The target is a NIF system FeS cluster assembly NifU N-terminal domain-containing protein from Bacteria candidate phyla.

Target sequence: MVYSTVIRDRFRHPRFRGRIPEPQAAFEDVNPLCGDRIRIECRIVNGTLSDARHHGDSCAICAASADMLLEMVVGRATDEAAAVPAAAVIERLEAEIRPTRMRCVTLPISVLHSALSAVKAPPR

Starting antibody Fv, with heavy (HC) and light (LC) chains each numbered sequentially: VH: QVQLQQWGAGLLKPSETLSLTCAVYGGSFSGYFWSWIRQPPGKGLEWIGEIKHSGRTKYNPSLKSRVTMSVDTSKNQFSLKVSSVTAADTAVYFCARIDDVTRAMDVWGKGTTVTVSS VL: QSVLTQPPSASGTPGQRVSISCSGSSSDVGYDNVWWYQQLPGTAPKLLIFSNNYRPSGVPDRFSGSKSGTSASLAISGLRSEDEADYYCAAEELITAHIVFGTGTKVTVL

A model of the two together, with the target as the first chain:
């Protein structure tokens, strides 16, 4: 697969890779079909995603998708951040994603959704 | 906040080309997708296509052979042309902004009525 | 060529709950997200629900969305006369991201 210029740039020079100390929301998942693993950690201020970072072991498509996703959603309401369609991320990657590789794009999206969905849960 | 103003010729004869323009005020033109949607009288909504500021387009396959969309980034405008019109192209035409995060059509123009005479 | 099917009409009296179905396929509704738009008489559509069940700011919480399999639903609880409008679901095709609207439902408040 030939990676787009955007995918190569984000893989080599991620803007949102890292960790957040004591995050208000976090989730980690793996795609069992390809072994991609992504964790997303979030800082939330008054219902706004004020910062987010990703890390894990993943292919270039998944890592670039996670990085692009976080750039798109930092500064947005958590409701918007939790519900990003795959098409929005794919357009930003400037690449055609084969159906068999679509999980590389959707994994970071589902991880962010899961992290933010837990924020409103009552204390346990 | 962001507003869309649209204009174009409202009365056409068969075989003419429909041409509509939508201008974006109070917001960024880049970073969004820009769309045209039509609604024949008493009928539902039909997506025509979308365009990004780069000029990249996607069109409804049923209309693709007759549709051309374009952008003028210097004026924050995008346009629709539909060639070889017939009475079936009579509709209210809306422009809309597609948000690049939610993919929702979150800002709409007020609509332009286009009538193709019989 | 995707088609999203909605009932042509639905009605209720003030205070009742009205539900509108949206039936699609595995490559659109069943794949990803559904949006809902409200169109008051003589006006442009307005975003009501994004990504299945999220409300934009300013949309009352009596509007709710849900999705299961290849079907989605919009519910209006506490029906009010101002809810009399046409309602359209929308979805995107899996690979192309082509947008498809539902056939539309006219809600009448009796």
């Amino acid at each position: 697969m030939v990676y787009s210029t955007v995918i190569r740039d984000r893989f080599r020079h991620p803007r949102f890779r890292g960790r957040i100390p004591e995050p208000q929301a976090a989730f980690e998942d793996v795609n069992p079909l390809c072994g991609d693993r992504i964790r997303i950690e979030c800082r939330i201020v008054n219902g706004t995603l004020s910062d987010a970072r990703h890390h894990g072991d993943s292919c270039a498509i998944c890592a670039a998708s996670a990085d692009m996703l976080l750039e798109m959603v930092v500064g947005r309401a958590t409701d918007e951040a939790a519900a990003v369609p795959a098409a929005a991320v794919i357009e930003r990657l400037e690449a055609e994603i084969r159906p068999t590789r679509m999980r590389c794009v959707t994994l970071p999206i589902s991880v962010l959704h899961s992290a933010l969905s837990a924020v409103k849960a009552p204390p346990r | 906040q962001v507003q869309l103003q649209q204009w174009g010729a409202g009365l056409l004869k068969p075989s003419e080309t429909l041409s509509l323009t939508c201008a974006v005020y109070g917001g960024s033109f880049s970073g969004y997708f820009w769309s045209w949607i039509r609604q024949p009288p008493g009928k539902g909504l039909e997506w025509i296509g979308e365009i990004k500021h780069s000029g990249r387009t996607k069109y409804n396959p049923s209309l693709k052979s007759r549709v051309t969309m374009s952008v003028d980034t210097s004026k924050n405008q995008f346009s629709l042309k539909v060639s070889s019109v017939t009475a079936a192209d009579t509709a209210v035409y809306f422009c809309a902004r597609i948000d690049d995060v939610t993919r929702a059509m979150d800002v709409w123009g007020k609509g332009t009525t286009v009538t193709v005479s019989s | 060529q995707s088609v999203l099917t909605q009932p042509p009409s639905a009605s209720g009296t003030p205070g009742q709950r009205v539900s509108i179905s949206c039936s699609g396929s595995s490559s659109d509704v069943g794949y990803d997200n559904v949006w809902w738009y409200q169109q008051l008489p003589g006006t442009a559509p307005k975003l009501l629900i994004f990504s299945n069940n999220y409300r934009p700011s300013g949309v009352p919480d009596r509007f709710s969305g849900s999705k299961s399999g290849t079907s989605a639903s919009l519910a209006i609880s506490g029906l009010r006369s101002e809810d009399e409008a046409d309602y359209y679901c929308a979805a995107e095709e899996l690979i192309t991201a082509h947008i498809v609207f539902g056939t539309g439902t006219k809600v009448t408040v009796l």

Every structure and outcome here is a computer prediction, with nothing measured in the laboratory.

## Candidate 1: HC position 33

With HC F33Y in CDR-H1, the candidate ranks lower than the starting design. HC Phe33 rests against target Glu91, and tyrosine adds only a hydroxyl to its ring. The variant cannot be placed reliably on the target, so its contacts offer no explanation.

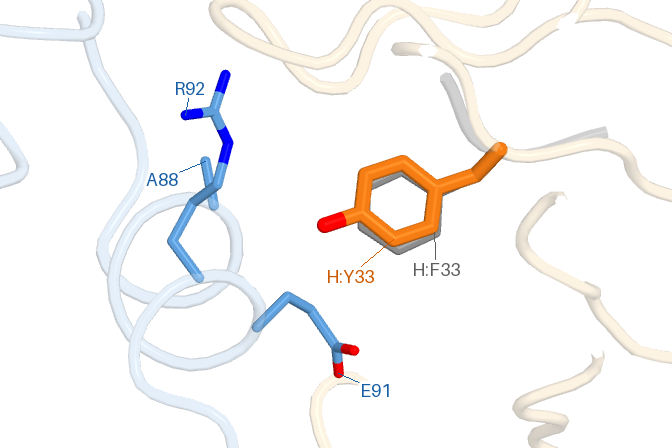
HC F33Y is shown with the old side chain in gray, the new one in orange and target Ala88, Glu91 and Arg92 in blue. The close-ups each come from a single predicted structure, whose polar contacts are dashed; some don't hold up in repeat predictions, and the text doesn't count them.

## Candidate 2: LC positions 32 and 95

Pairing LC D32Y in CDR-L1 with LC I95L in CDR-L3 makes predicted affinity fall. In the running best, still the starting design, LC Asp32 hydrogen-bonds to the backbone of target Ala86, and LC Ile95 lies against target Pro99. The new arrangement is uncertain, and neither replacement can be blamed alone.

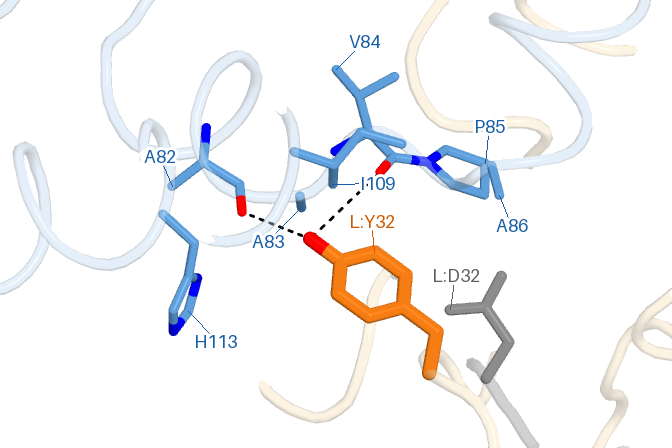
LC D32Y appears with target Ala83, Val84, Pro85 and Ala86.

## Candidate 3: CDR-H2, CDR-L1 and CDR-L2

HC R56T, LC D32M, LC N33R and LC Y54R together score below the running best. Threonine cannot keep the salt bridge from HC Arg56 to target Glu91, and LC 54 loses the ring that lies against target Asp79 and Ala83. The CDR-L1 replacements alter residues beside target Pro85 and Ala86. Without a dependable pose, these effects cannot be separated.

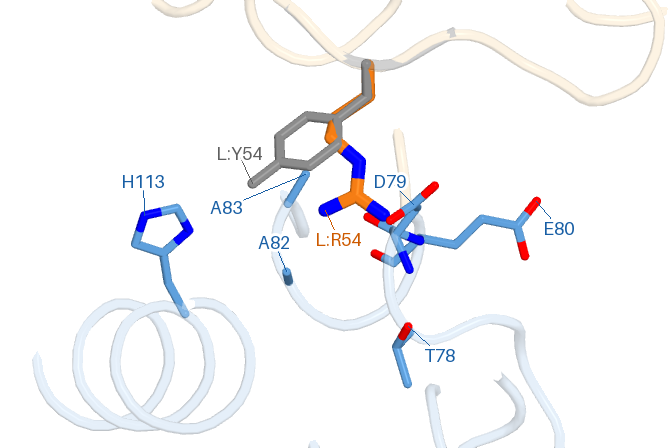
LC Y54R is laid onto the earlier design's pose, near target Asp79, Glu80 and Ala83.

## Candidate 4: HC position 56

The single CDR-H2 replacement HC R56K comes out behind in the prediction. Lysine keeps the positive charge that pairs with target Glu91, but is shorter than arginine and offers fewer hydrogen bonds. Charge alone may therefore be insufficient here, although the lysine's position is unresolved.

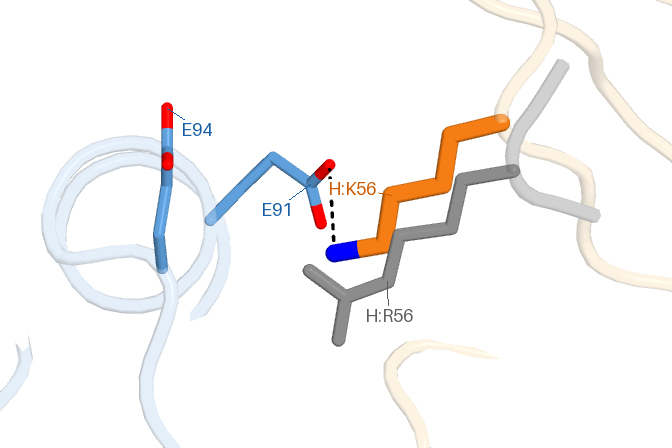
HC R56K is drawn with target Glu91 and Glu94.

## Candidate 5: HC position 101

With HC V101I in CDR-H3, predicted affinity falls sharply. HC Val101 sits against target Met72 and Arg76. Isoleucine is similarly branched but one carbon larger, which suggests a site with little spare room. No trustworthy model of the variant confirms this.

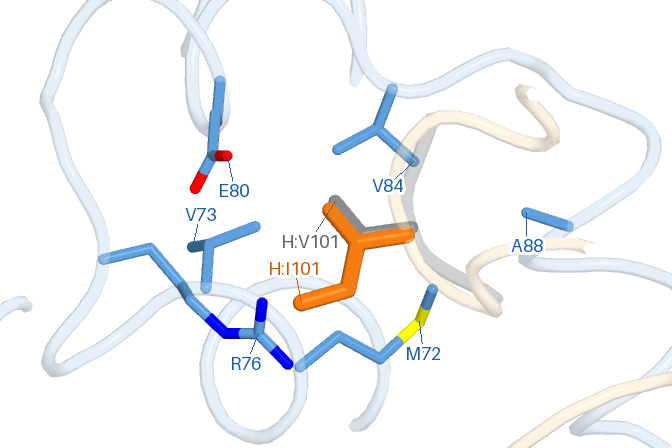
HC V101I is shown among target Met72, Val73, Arg76 and Glu80.

## Candidate 6: CDR-H3 and LC position 31

A candidate carrying HC V101F, HC T102V, HC R103M and LC Y31L ranks worse than the running best. The original HC residues cover target Met72, Arg76, Glu80, Pro85 and Ala88, while LC Tyr31 only grazes the target. Phenylalanine may crowd the valine's site, but the pose is uncertain and any of the replacements could contribute.

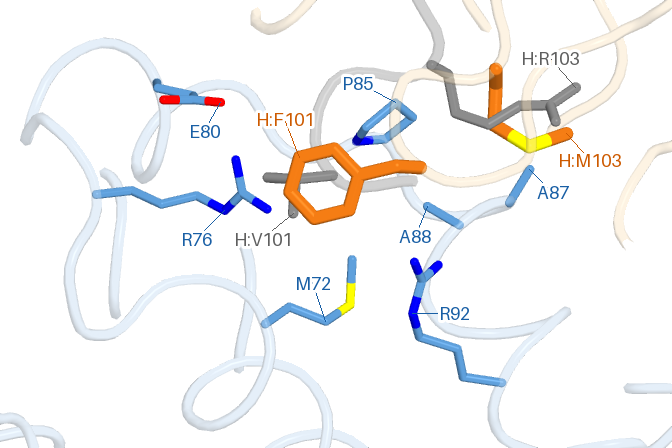
HC V101F and HC R103M appear with target Met72, Arg76, Pro85 and Ala88.

## Candidate 7: HC position 33 and LC position 32

Combining HC F33H with LC D32T gives a candidate that scores below the running best. Histidine is smaller and more polar than the ring that meets target Glu91, and threonine changes the residue bonded to the backbone of target Ala86. The new contacts are too uncertain to show which matters.

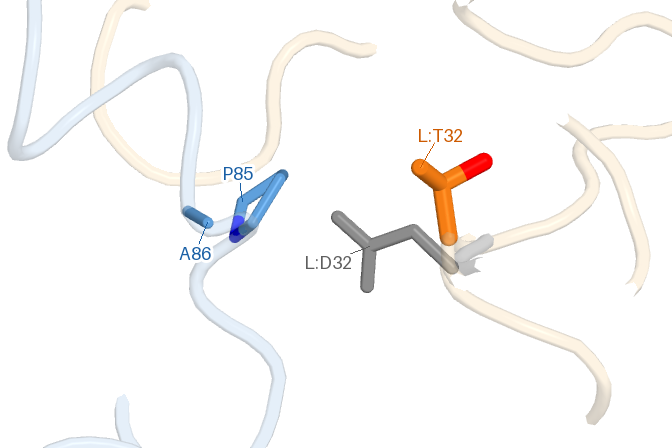
LC D32T is shown beside target Pro85 and Ala86.

## Candidate 8: LC position 54

LC Y54D in CDR-L2 ranks far lower than the running best. The tyrosine lays a broad ring against target Asp79 and Ala83. Aspartate removes that surface and could bring a negative charge close to target Asp79. Lost packing and repulsion are plausible causes, though the variant has no reliable pose.

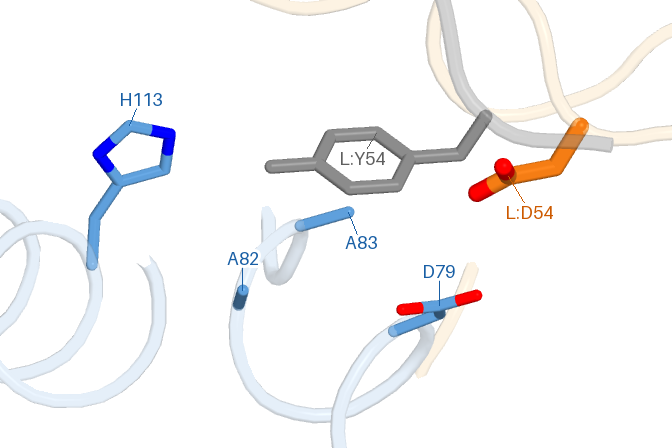
LC Y54D is drawn with target Asp79, Ala82, Ala83 and His113.

## Candidate 9: HC positions 56 and 103

Together, HC R56N and HC R103T come out far behind in the prediction. HC Arg56 pairs with target Glu91, and HC Arg103 lies along target Pro85 and Ala88. Short, neutral side chains probably reproduce neither interaction well, but their placement and separate effects are unknown.

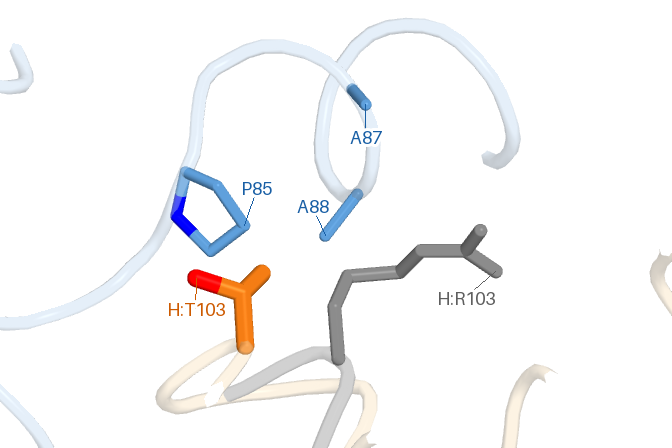
HC R103T appears beside target Pro85, Ala87 and Ala88.

## Candidate 10: LC positions 32 and 33

With LC D32P and LC N33E in CDR-L1, predicted affinity rises, and this candidate becomes the running best. LC Pro32 gives up the hydrogen bond to target Ala86 and makes no lasting contact. LC Glu33, however, settles against target Pro85, which the asparagine only brushed. Closer packing or a loop stiffened by proline could account for the gain.

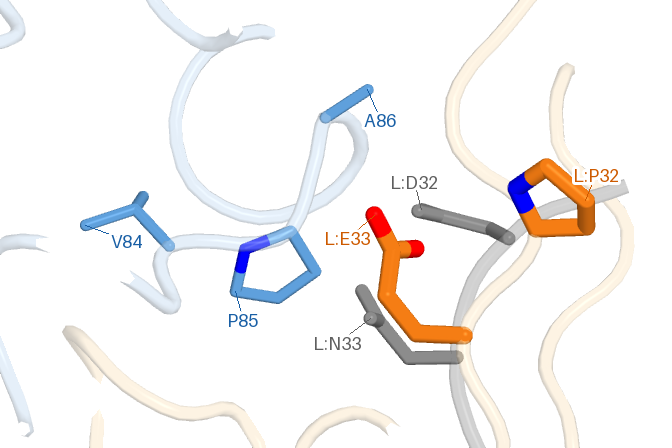
LC N33E and LC D32P are shown with target Val84, Pro85 and Ala86.

## Candidate 11: HC position 100 and LC position 51

Adding HC D100L in CDR-H3 and LC S51A in CDR-L2 yields a candidate that ranks far worse than the new running best. HC Asp100 forms a salt bridge with target Arg92, while LC Ser51 touches target Ala83 and hydrogen-bonds to its backbone. A bulky, nonpolar leucine may suit the charged surroundings poorly, but the pose is unresolved and neither replacement is isolated.

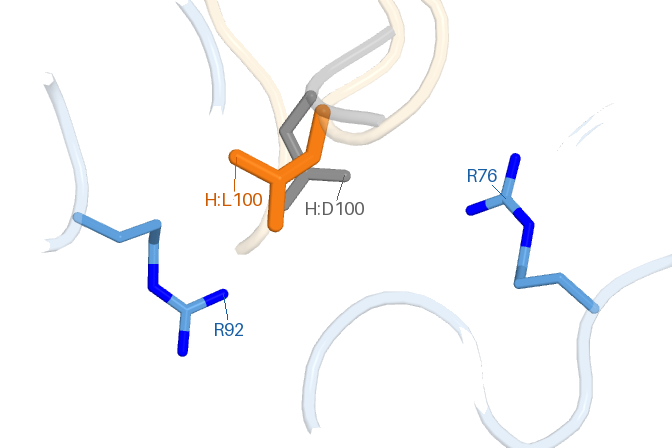
HC D100L is drawn with target Arg76 and Arg92.

## Candidate 12: HC position 100

HC D100S alone scores above the running best and is carried forward. The salt bridge to target Arg92 becomes a hydrogen bond. Elsewhere, LC Tyr54 gains a hydrogen bond to target His113, and LC Glu92 comes to rest on target Ala87. A small, neutral residue may let the wider interface seat more comfortably.

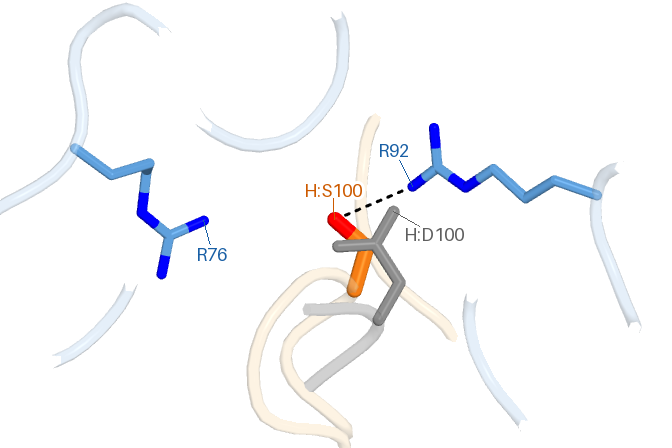
HC D100S appears with target Arg76 and Arg92.

## Candidate 13: CDR-H1, CDR-L1 and CDR-L2

The combination of HC F33Y, LC P32D, LC E33N and LC S51G comes out far ahead in the prediction and becomes the running best.

CDR-L1 regains its starting sequence, with different contacts. LC Asp32 meets target Pro85 and takes over the hydrogen bond to the target Ala86 backbone, which LC Glu33 makes in candidate 12. LC Asn33 keeps the contact with target Pro85 and bonds to the backbone of target Ala83, previously the partner of LC Ser51. LC Gly51 now only skims that alanine, and HC Tyr33 scarcely reaches target Glu91.

LC Tyr31 and LC Phe50 also gain contacts with target Met102 and Asp79, respectively. Meanwhile, HC Ser100 loses its bond to target Arg92, HC Val101 its contact with target Met72, and LC Glu92 its contact with target Ala87.

Glycine may make room for CDR-L1 to approach the target backbone, but no replacement can take sole credit. HC F33Y is unfavorable alone in candidate 1, so its effect here is either different or outweighed.

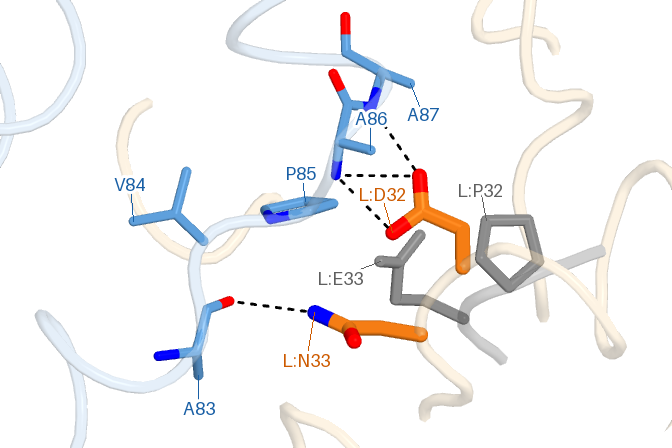
LC E33N and LC P32D are shown along target residues Ala83 to Ala87.

## Candidate 14: LC positions 31 and 95

With LC Y31D and LC I95L, predicted affinity is about unchanged, and the running best stays. LC Asp31 loses the tyrosine's contacts with target Met102 and Thr106, while LC Leu95 presses against that methionine, which isoleucine hardly reached. The gain may offset the loss.

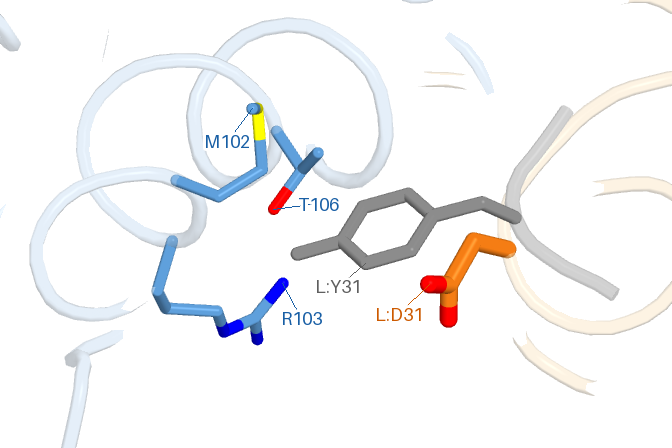
LC Y31D is drawn with target Met102, Arg103 and Thr106.

## Candidate 15: CDR-H3 and CDR-L3

HC S100R, HC R103N, LC L94Y and LC A97P together rank about level with the running best and are not kept. HC Arg100 brings a like charge near target Arg92, and HC Asn103 holds target Pro85 but releases Ala88. LC Tyr94 adds target Pro99 to the existing contact with Met102. LC Pro97 loses a faint touch on target Ala87, which LC Glu92 now meets. Favorable and unfavorable changes may roughly cancel.

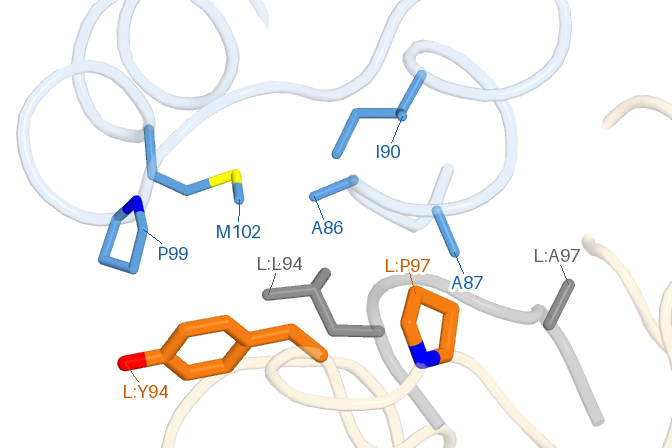
LC L94Y and LC A97P appear with target Ala87, Pro99 and Met102.

## What the predictions favor

Candidate 13 is the best overall and ranks far higher than the start, from which it differs by HC F33Y, HC D100S and LC S51G.

Final sequence: VH: QVQLQQWGAGLLKPSETLSLTCAVYGGSFSGYYWSWIRQPPGKGLEWIGEIKHSGRTKYNPSLKSRVTMSVDTSKNQFSLKVSSVTAADTAVYFCARIDSVTRAMDVWGKGTTVTVSS VL: QSVLTQPPSASGTPGQRVSISCSGSSSDVGYDNVWWYQQLPGTAPKLLIFGNNYRPSGVPDRFSGSKSGTSASLAISGLRSEDEADYYCAAEELITAHIVFGTGTKVTVL

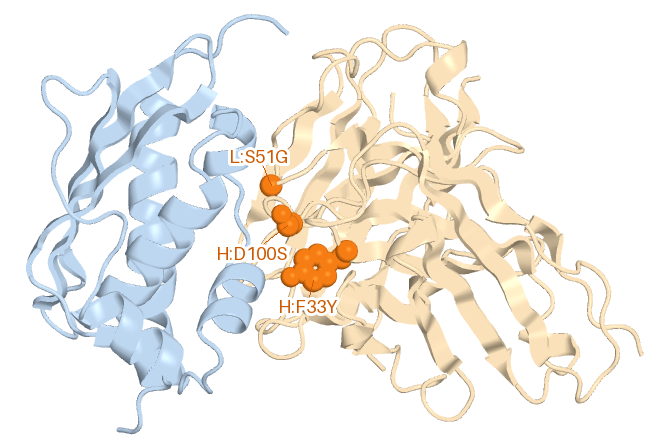
The whole final complex shows the target in pale blue, the binder in pale orange and side chains that differ from the start as orange spheres.

The confidently modelled interface favors short polar side chains at LC Asp32 and Asn33, which bond to the target backbone at Ala86 and Ala83. Together with LC Trp35 and HC Arg103, they also surround target Pro85. Aromatic LC Phe50, a framework residue, and LC Tyr54 cover target Asp79 and Ala83, while HC Thr102 meets target Glu80. Complementary charges pair HC Asp99 with target Arg76 and HC Lys58 with target Glu91. LC Tyr31 and Leu94 supply hydrophobic surface for target Met102, a patch that seems to tolerate rearrangement.

The predictions also favor valine at HC 101, serine over aspartate at HC 100 and, within the final combination, glycine at LC 51. Arginine is preferred to lysine at HC 56 in the starting design, although its salt bridge is absent from the final interface. The clearest things to avoid are extra bulk at HC 101 and an acidic residue in place of the ring at LC 54.